A glutamine on a helix stood out in the binding site, with residues from both antibody chains gathered around it. It belonged to the target, the carrier domain of the PKS-NRPS hybrid synthetase psoA from Aspergillus fumigatus. Every structure and binding effect described here was predicted by computation, not measured.

Target sequence: TPTEARLRDVWKNVLGDIASSIPIRRSSDFFSVGGNSLILLALKAEIAQVFGVGLSVSELFQASTLELLAARLDGTS

Starting antibody Fv: VH: QVQLVQSGAEVKKPGASVKVSCKASGYTFTYYNLNWMRQAPGQGLEWMGWINPQDGDTTYADKFQGRVTFTLDTSISTAYMELSRLRSDDTAVYYCARPNWKENGGALAYWGQGTLVTVSS VL: DVVMTQSPLSLPVTLGQPASISCRSSQSLLRSAGYTELHWYLQKPGQSPQLLIYLVSNRASGVPDRFSGSGSGTDFTLKISRVEAEDVGVYYCMQNLHLPHTFGQGTKLEIK

The two are predicted to dock like this:
């Protein structure tokens, strides 16, 4: 989806070099592709910048795959 | 439909504080960061910062750090901006605004009507 | 802070004629995946700002097609193909890539 595409871009940005050699797919889990609690705070901040959406850390843990988080950003899930 | 309705105009003396409210309706209040801007008479717009209504996390522009506080009352879907130690150059119209991600990305699509704060001796 | 510089600051235009407003940023507004975080607002006299153009070139809902945006990197342009009386007001460019978010100083469009 367009939201997934934009969010994939955000994940690449916050993951940096970690993401350079790893494909990020709809089912990719943020923590499985190299994310951690510290990078999660960067993700929260970048989502606010890009989408204007305020998420909590607990929401990010619960919607940890690309497709689940995109659905939350679309107002579903 | 989305609405942001702000409190009425205020007249304050230098050194006082002002608290402006922004009541949201027509959407889930905790979904979007609420942004605050101001505009001095005859001047341009200035971003003051935002608050994440999910957890109360705030970001303030450096210029206002230490003088501004954003707060929430989620039970009435209302955000507040409090500016302390007012000076005459704080005279401005203060706005709240939020984006509309699905339609306009992160751009600020919905604005309150503005609240004039006048600081004079 | 990213400085947004608009020109001209005052733009008198004859009704029905084109208008063009420039906005330059002190830093690139390109996000790493090709999205550019530059937006345009119109503030009509006595009103709150209203969104005109988002992400350089996309018109917001209800904005007439006589408004168009273009540009990349640090240089951006808003064009009005045929100015109408209702287009009077102050136009602002705005960036939300870098904190703090910043606006241009505004371009006041007037008839004549």
């Amino acid at each position: 989806t367009p939201t997934e595409a934009r969010l994939r871009d955000v994940w690449k940005n916050v993951l940096g070099d970690i993401a350079s050699s790893i494909p990020i797919r709809r089912s990719s889990d943020f923590f499985s592709v190299g994310g951690n609690s510290l990078i999660l705070l960067a993700l929260k901040a970048e989502i606010a910048q890009v989408f204007g959406v305020g998420l909590s850390v607990s929401e990010l843990f619960q919607a940890s795959t690309l497709e689940l988080l995109a659905a939350r950003l679309d107002g579903t899930s | 439909q989305v609405q942001l309705v702000q409190s009425g105009a205020e007249v304050k003396k230098p050194g006082a504080s002002v608290k402006v409210s922004c009541k949201a309706s027509g959407y889930t209040f905790t979904y979007y960061n609420l942004n605050w801007m101001r505009q001095a008479p005859g001047q341009g717009l200035e971003w003051m910062g935002w608050i994440n209504p999910q957890d109360g996390d705030t970001t303030y522009a450096d210029k206002f750090q230490g003088r501004v506080t954003f707060t929430l009352d989620t039970s009435i879907s209302t955000a507040y901006m409090e500016l302390s130690r007012l000076r005459s150059d704080d005279t401005a119209v203060y706005y709240c605004a939020r984006p509309n991600w699905k339609e306009n990305g992160g751009a600020l699509a919905y604005w309150g009507q503005g609240t004039l704060v006048t600081v004079s001796s | 802070d990213v400085v947004m510089t608009q020109s001209p600051l005052s733009l008198p235009v004859t009704l029905g004629q084109p208008a063009s407003i420039s906005c330059r940023s002190s830093q690139s507004l390109l996000r790493s995946a090709g999205y550019t975080e530059l937006h345009w607002y119109l503030q009509k006299p006595g009103q709150s700002p209203q969104l005109l153009i988002y992400l350089v070139s996309n018109r917001a809902s209800g904005v007439p097609d006589r408004f168009s945006g273009s540009g990349s990197g640090t240089d951006f342009t808003l064009k009005i193909s045929r100015v109408e009386a209702e287009d009077v007001g102050v136009y602002y460019c705005m960036q939300n890539l870098h904190l703090p978010h910043t606006f241009g100083q505004g371009t006041k469009l007037e008839i004549k």

HC and LC mark the binder's heavy and light chains, each numbered sequentially rather than by an antibody scheme. Each mutant was made from, and compared with, the best design up to that point, called the working design.

## Mutant 1

HC p.Gly106Lys was paired with LC p.Leu97Phe. The glycine had grazed target Val50 and Phe51, while the leucine's backbone had hydrogen-bonded to target Gln49. With these changes, the binder was predicted to be a looser partner. No reliable pose emerged, so crowding by the much larger lysine remained only a possible explanation.

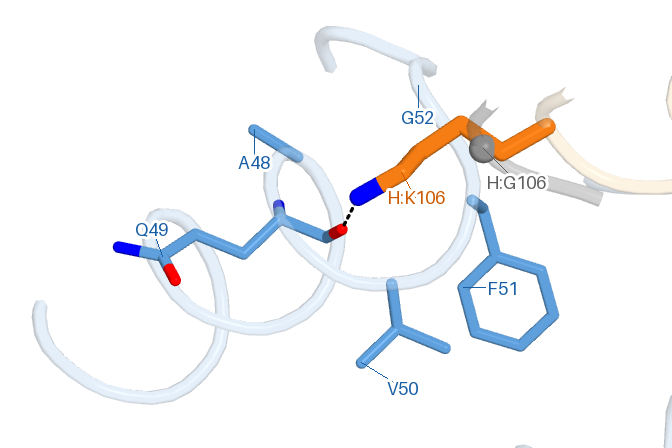
HC p.Gly106Lys near target Val50 and Phe51, with the old residue in gray, the new one in orange and target residues in blue. These views use one predicted model apiece and draw its polar contacts as dashes; the text follows the consensus of the predictions, so the two can differ.

## Mutant 2

HC p.Gln54Ser shortened a side chain that lay against target Gly54, Leu55, Ser56 and Glu59, and LC p.Ser32Tyr enlarged one that scarcely reached target Asp9 and Asn13. In the modelled complex, this mutant bound more favorably and became the working design.

The serine hydrogen-bonded to the backbone of target Gly54 and Ser56. The tyrosine covered target Asp9, Val10, Asn13 and Glu46, hydrogen-bonding to the last, although LC Leu97 lost its backbone bond. A short hydroxyl probably suited the exposed loop backbone, and a ring could fill the space beside the helices, but their contributions were not separated here.

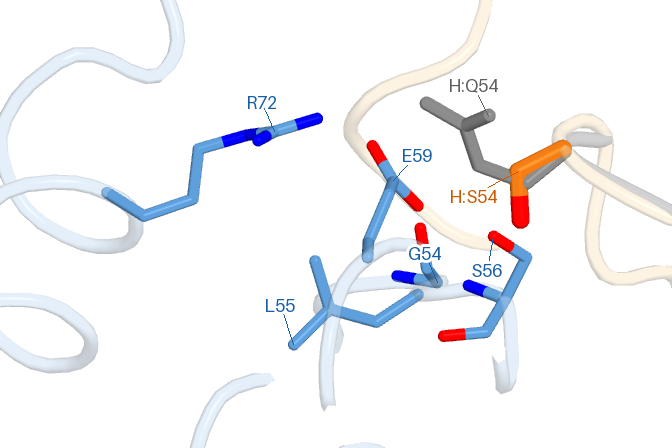
HC p.Gln54Ser beside target Gly54, Leu55, Ser56 and Glu59.

## Mutant 3

LC p.Ala33Arg replaced an alanine resting on target Asp9, and LC p.Leu97Tyr a leucine now only brushing target Gln49. Computationally, the pair bound favorably compared with the working design, and both changes were carried forward.

LC Tyr97 restored the backbone bond to target Gln49, while the arginine hardly touched target Arg6. LC Tyr35 settled against target Val50 and hydrogen-bonded to its backbone. Target Arg6 lost a salt bridge with LC Glu37 but also its closeness to the like-charged LC Arg31, and LC Tyr32 stopped packing against target Glu46. The benefit may have come from this wider rearrangement.

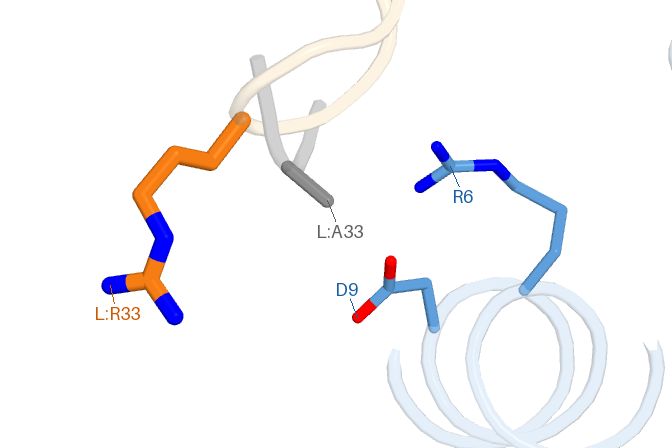
LC p.Ala33Arg with target Arg6 and Asp9.

## Mutant 4

HC p.Asn52Asp altered a residue that lay on target Gly54 and hydrogen-bonded to the backbone of target Leu55. LC p.Tyr32Ser removed the ring covering target Asp9, Val10 and Asn13. With both built in, the target was expected to find the binder a far looser partner. The pose was uncertain, but a charged aspartate cannot donate a hydrogen bond as asparagine does, which may have compounded the loss of the ring.

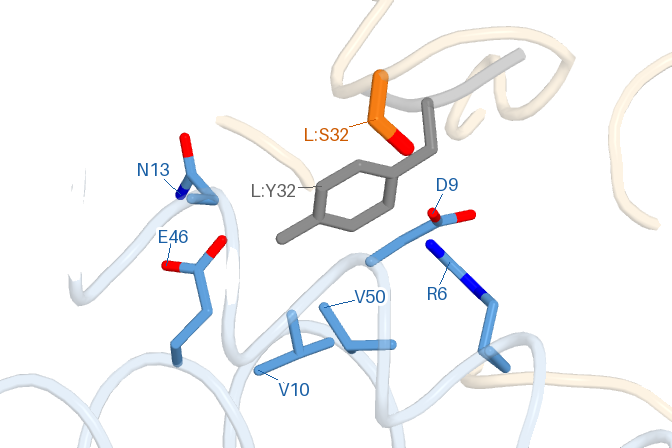
LC p.Tyr32Ser facing target Asp9, Val10, Asn13 and Glu46.

## Mutant 5

LC p.Gly34Glu and LC p.Leu99Tyr replaced a glycine that skimmed target Arg6 and a leucine that leaned on target Gln49. In the model, this mutant bound less favorably than the working design. The tyrosine kept the leucine's contact, but the glutamate sat close to target Asp9, suggesting repulsion. LC Tyr32 gained contact with target Val50, while LC Tyr35 lost both its packing and its hydrogen bond there.

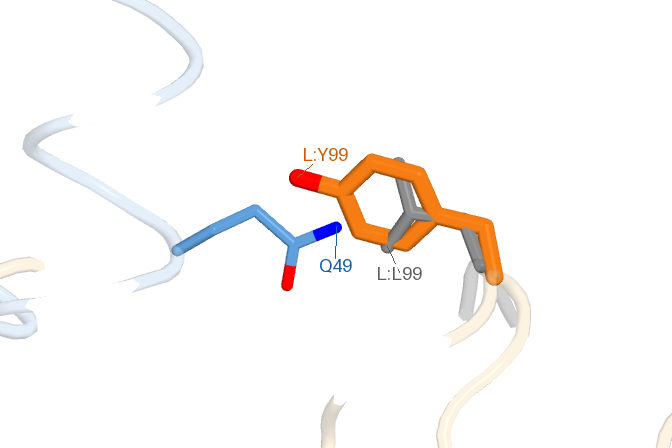
LC p.Leu99Tyr next to target Gln49.

## Mutant 6

LC p.Arg31Gly removed a side chain that formed a salt bridge with target Glu46 and touched target Val50, while LC p.Leu99Pro replaced the leucine on target Gln49. Computed binding was much poorer than for the working design, with no dependable pose. Losing the charge pair could have mattered, as could reshaping two loops with flexible glycine and rigid proline.

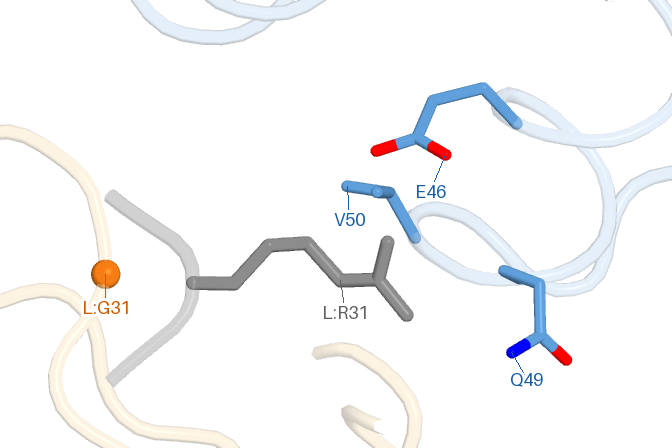
LC p.Arg31Gly near target Glu46 and Val50, with the mutant overlaid on the earlier design's pose.

## Mutant 7

LC p.Tyr32Arg came with LC p.Leu99Phe. The tyrosine had covered target Asp9, Val10 and Asn13 and bonded to target Glu46, and the leucine had contacted target Gln49. Together they made the binder a looser predicted partner.

The new arginine offered only a backbone hydrogen bond to target Asn13, and the phenylalanine stayed on target Gln49. LC Arg33 reached target Asp9 and Lys12, which apparently did not offset the missing ring and the release of target Val50 by LC Tyr35.

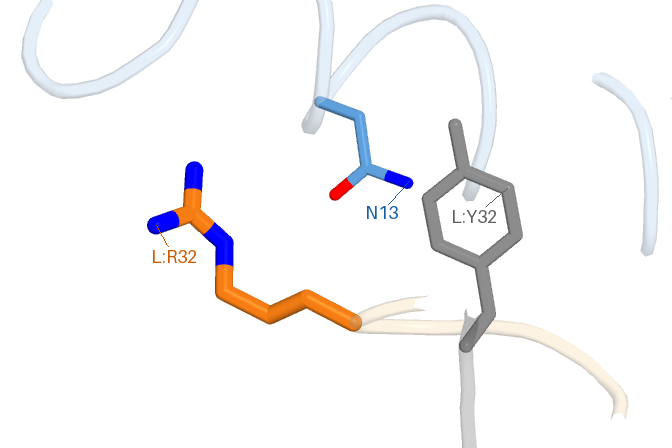
LC p.Tyr32Arg beside target Asn13, with the old binder overlaid on the new pose.

## Mutant 8

HC p.Asn52Leu replaced the amide bonded to the backbone of target Leu55, and LC p.Tyr32Ser took the ring off target Asp9, Val10 and Asn13. The modelled mutant bound far less favorably than the working design and could not be placed reliably. Leucine is close to asparagine in size but has no polar group, so an unsatisfied target backbone was a plausible contributor.

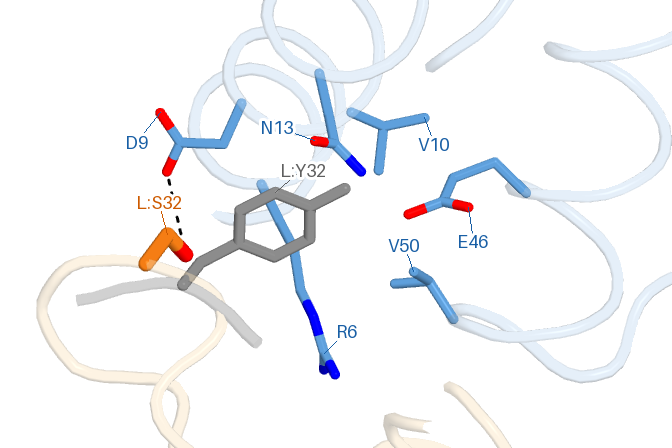
LC p.Tyr32Ser among target Asp9, Val10, Asn13 and Glu46.

## Mutant 9

HC p.Tyr31Ser and HC p.Asn33Phe changed residues that made backbone-to-backbone hydrogen bonds with target Gly54 and Gly52, respectively. The tyrosine had also contacted target Arg72 and Gly75. Computationally, this binder compared very unfavorably with the working design. No trustworthy pose was obtained, though a bulky phenylalanine might have held the backbones apart while serine gave up packing.

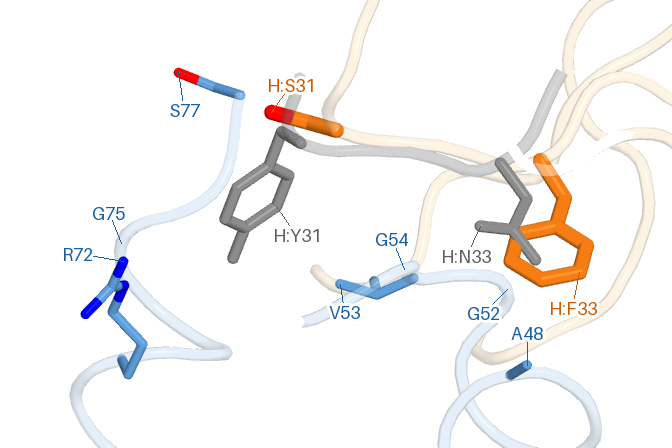
HC p.Tyr31Ser and HC p.Asn33Phe with target Gly52, Gly54, Arg72 and Gly75.

## Mutant 10

HC p.Asp57Tyr replaced an acid paired with target Lys44. LC p.Tyr35Gln replaced a ring that lay against target Arg6 and Val50 and bonded to the latter's backbone. The target was predicted to find this mutant a much looser partner. Its placement was unresolved, and giving up a salt bridge and aromatic packing at once was a likely cause.

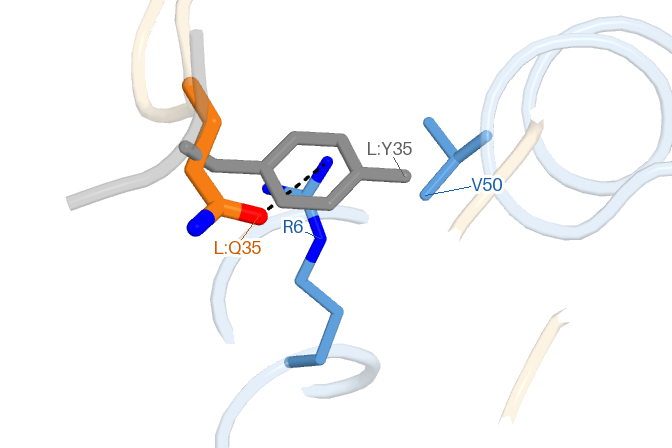
LC p.Tyr35Gln near target Arg6 and Val50.

## Mutant 11

HC p.Pro99Ser changed the proline on target Gly52, and LC p.Tyr32Leu the tyrosine spanning target Asp9, Val10, Asn13 and Glu46. In the modelled complex, binding was far less favorable than for the working design.

The pose shifted, with the serine bonding to the backbone of target Phe51 and the leucine only grazing target Asn13. HC Trp101 left target Arg6, and LC Tyr35 left target Val50. Either original ring may have helped to seat the binder.

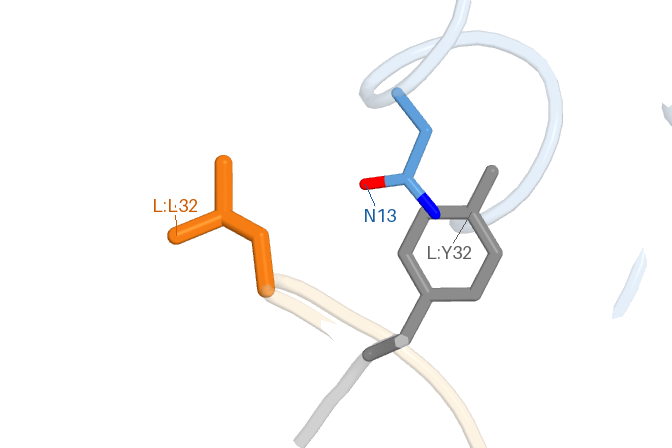
LC p.Tyr32Leu by target Asn13, with the old binder superimposed on the new pose.

## Mutant 12

HC p.Ser54Arg replaced the serine bonded to the backbone of target Gly54 and Ser56, and HC p.Asp57Pro removed a salt bridge to target Lys44. Computed binding fell far below that of the working design, and no convincing pose was found. Making this loop more positive near a lysine was probably unhelpful, and proline may also have distorted it.

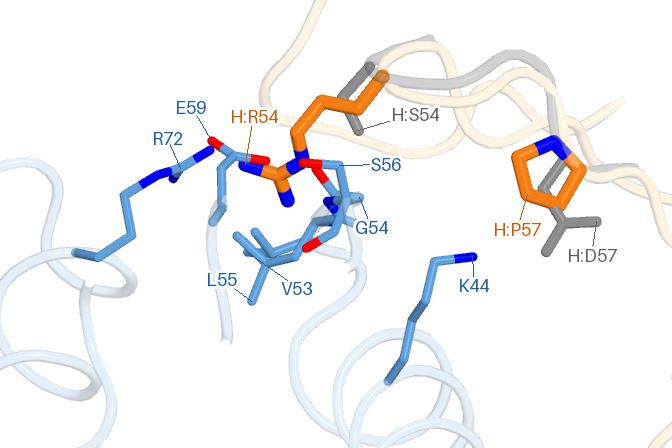
HC p.Ser54Arg and HC p.Asp57Pro near target Lys44, Gly54 and Ser56, with the mutant placed on the earlier design's pose.

## Mutant 13

LC p.Tyr32Ser was made alone, removing the side chain that covered target Asp9, Val10 and Asn13 and bonded to target Glu46. It left the binder a looser predicted partner.

The serine scarcely met target Asp9. LC Tyr35 released target Val50, HC Tyr31 lost packing against target Gly75, and both LC Arg31 and LC Glu37 were again close to target Arg6. This isolated the value of LC Tyr32. Because mutants 4 and 8 had fallen further, it also implied an added cost for replacing HC Asn52.

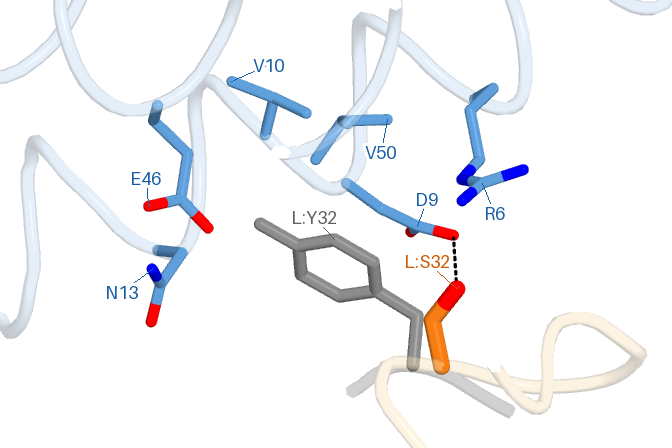
LC p.Tyr32Ser with target Arg6, Asp9, Val10, Asn13, Glu46 and Val50.

## Mutant 14

HC p.Thr30Ala changed a residue in marginal contact with target Gly54, and LC p.Arg31Tyr the arginine on target Glu46 and Val50. In the model, the mutant bound much less favorably than the working design.

The alanine remained marginal. The new tyrosine packed against target Val10, Asn13, Glu46 and Val50 and hydrogen-bonded to the glutamate, while LC Tyr32 lost that bond and its contact with target Val10. Competition between the rings and loss of the original salt bridge probably outweighed a new bridge from LC Arg33 to target Asp9.

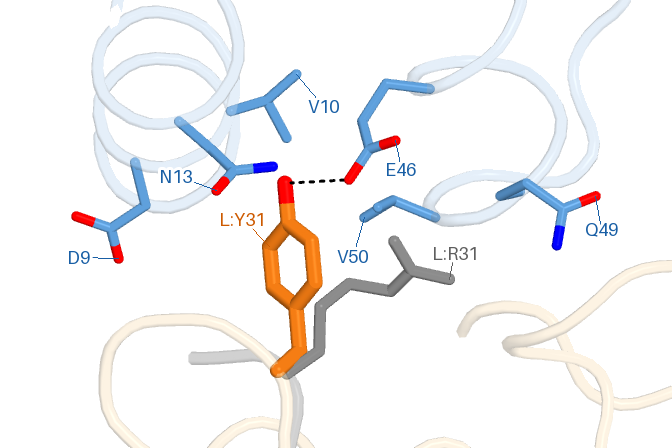
LC p.Arg31Tyr facing target Val10, Asn13, Glu46 and Val50.

## Mutant 15

HC p.Asp57Glu lengthened an acid paired with target Lys44, and LC p.Tyr32Ser removed the ring over target Asp9, Val10 and Asn13. Computationally, the binder compared unfavorably with the working design. The glutamate kept the salt bridge, but the serine made little contact and LC Tyr35 again left target Val50. The resemblance to mutant 13 suggested that the longer acid mattered little.

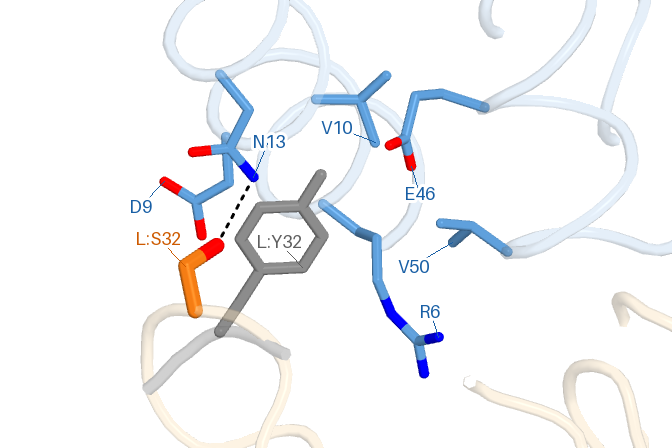
LC p.Tyr32Ser opposite target Asp9, Val10 and Asn13.

## Mutant 16

HC p.Tyr31His replaced a tyrosine that rested on target Arg72 and Gly75 and hydrogen-bonded to the backbones of target Gly54 and Gly75. The target was predicted to find this mutant a far tighter partner, and it became the working design.

The histidine kept the backbone pairing with target Gly54, packed against target Val53, Arg72 and Leu73, and hydrogen-bonded to that arginine and the leucine's backbone. Nearby, HC Ser54 traded its bond to target Ser56 for contact with target Leu55. The smaller ring, with nitrogens able to donate and accept hydrogen bonds, seemed to fit this helix end more closely.

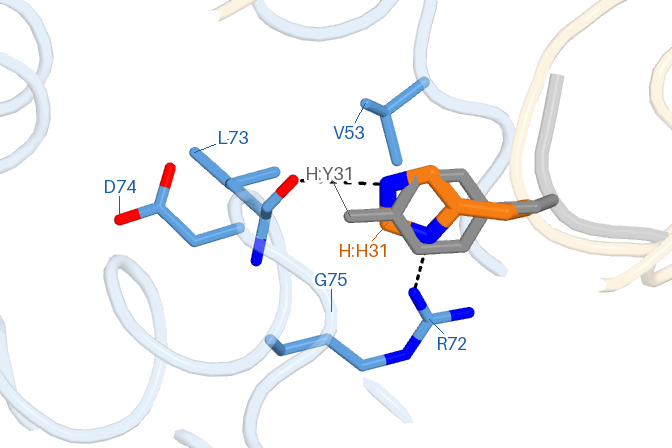
HC p.Tyr31His beside target Val53, Arg72, Leu73 and Gly75.

## Mutant 17

HC p.Tyr32Leu replaced a ring lying against target Val53. The modelled mutant bound far less favorably than the working design. Leucine kept that contact, and HC Asn33 gained a bond to the backbone of target Gly54. However, HC His31 now touched target Thr76 and lost its packing with target Val53 and its bonds to target Arg72 and Leu73. The tyrosine had probably braced its neighbor.

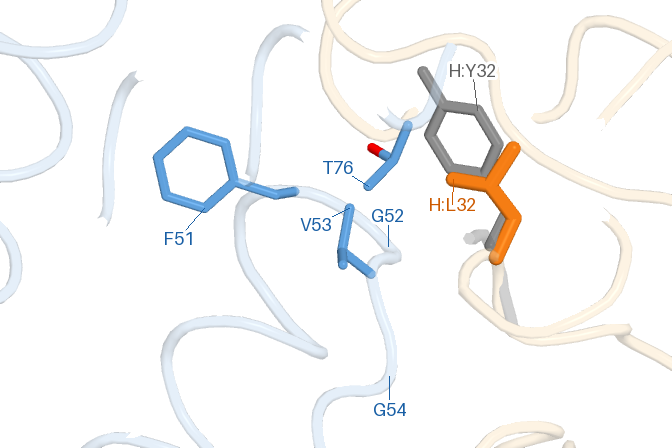
HC p.Tyr32Leu with target Val53, Gly54 and Thr76.

## The resulting design and the target's preferences

Mutant 16 was the best overall, with predicted binding far more favorable than at the start. It carried HC p.Tyr31His, HC p.Gln54Ser, LC p.Ser32Tyr, LC p.Ala33Arg and LC p.Leu97Tyr.

Final sequence: VH: QVQLVQSGAEVKKPGASVKVSCKASGYTFTHYNLNWMRQAPGQGLEWMGWINPSDGDTTYADKFQGRVTFTLDTSISTAYMELSRLRSDDTAVYYCARPNWKENGGALAYWGQGTLVTVSS VL: DVVMTQSPLSLPVTLGQPASISCRSSQSLLRYRGYTELHWYLQKPGQSPQLLIYLVSNRASGVPDRFSGSGSGTDFTLKISRVEAEDVGVYYCMQNYHLPHTFGQGTKLEIK

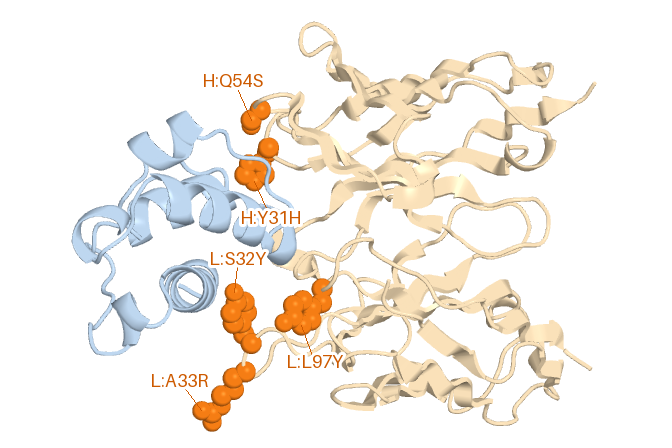
The final complex, with the target in pale blue, the binder in pale orange and side chains differing from the start as orange spheres.

Along the target loop from Gly52 to Ser56, the predictions favored compact residues that hydrogen-bonded to backbone: histidine at HC 31, asparagine at HC 33 and HC 52, and serine at HC 54. They also favored tyrosine at HC 32, apparently as a support, and at LC 32 and LC 35 against the target helices. Single changes backed HC His31, HC Tyr32 and LC Tyr32, whereas the other preferences rested on paired changes.

The favored designs met target Lys44 with acids at HC 55 and HC 57, and target Glu46 with LC Arg31. They surrounded target Gln49 with HC Trp50, LC Leu99, LC His101 and the backbone of LC 97, while HC Pro99 and HC Trp101 covered target Gly52 and Phe51. The predictions argued against removing those salt bridges, placing an acid near target Asp9, replacing the tyrosine at position 32 of either chain, or drawing LC Tyr35 away from target Val50.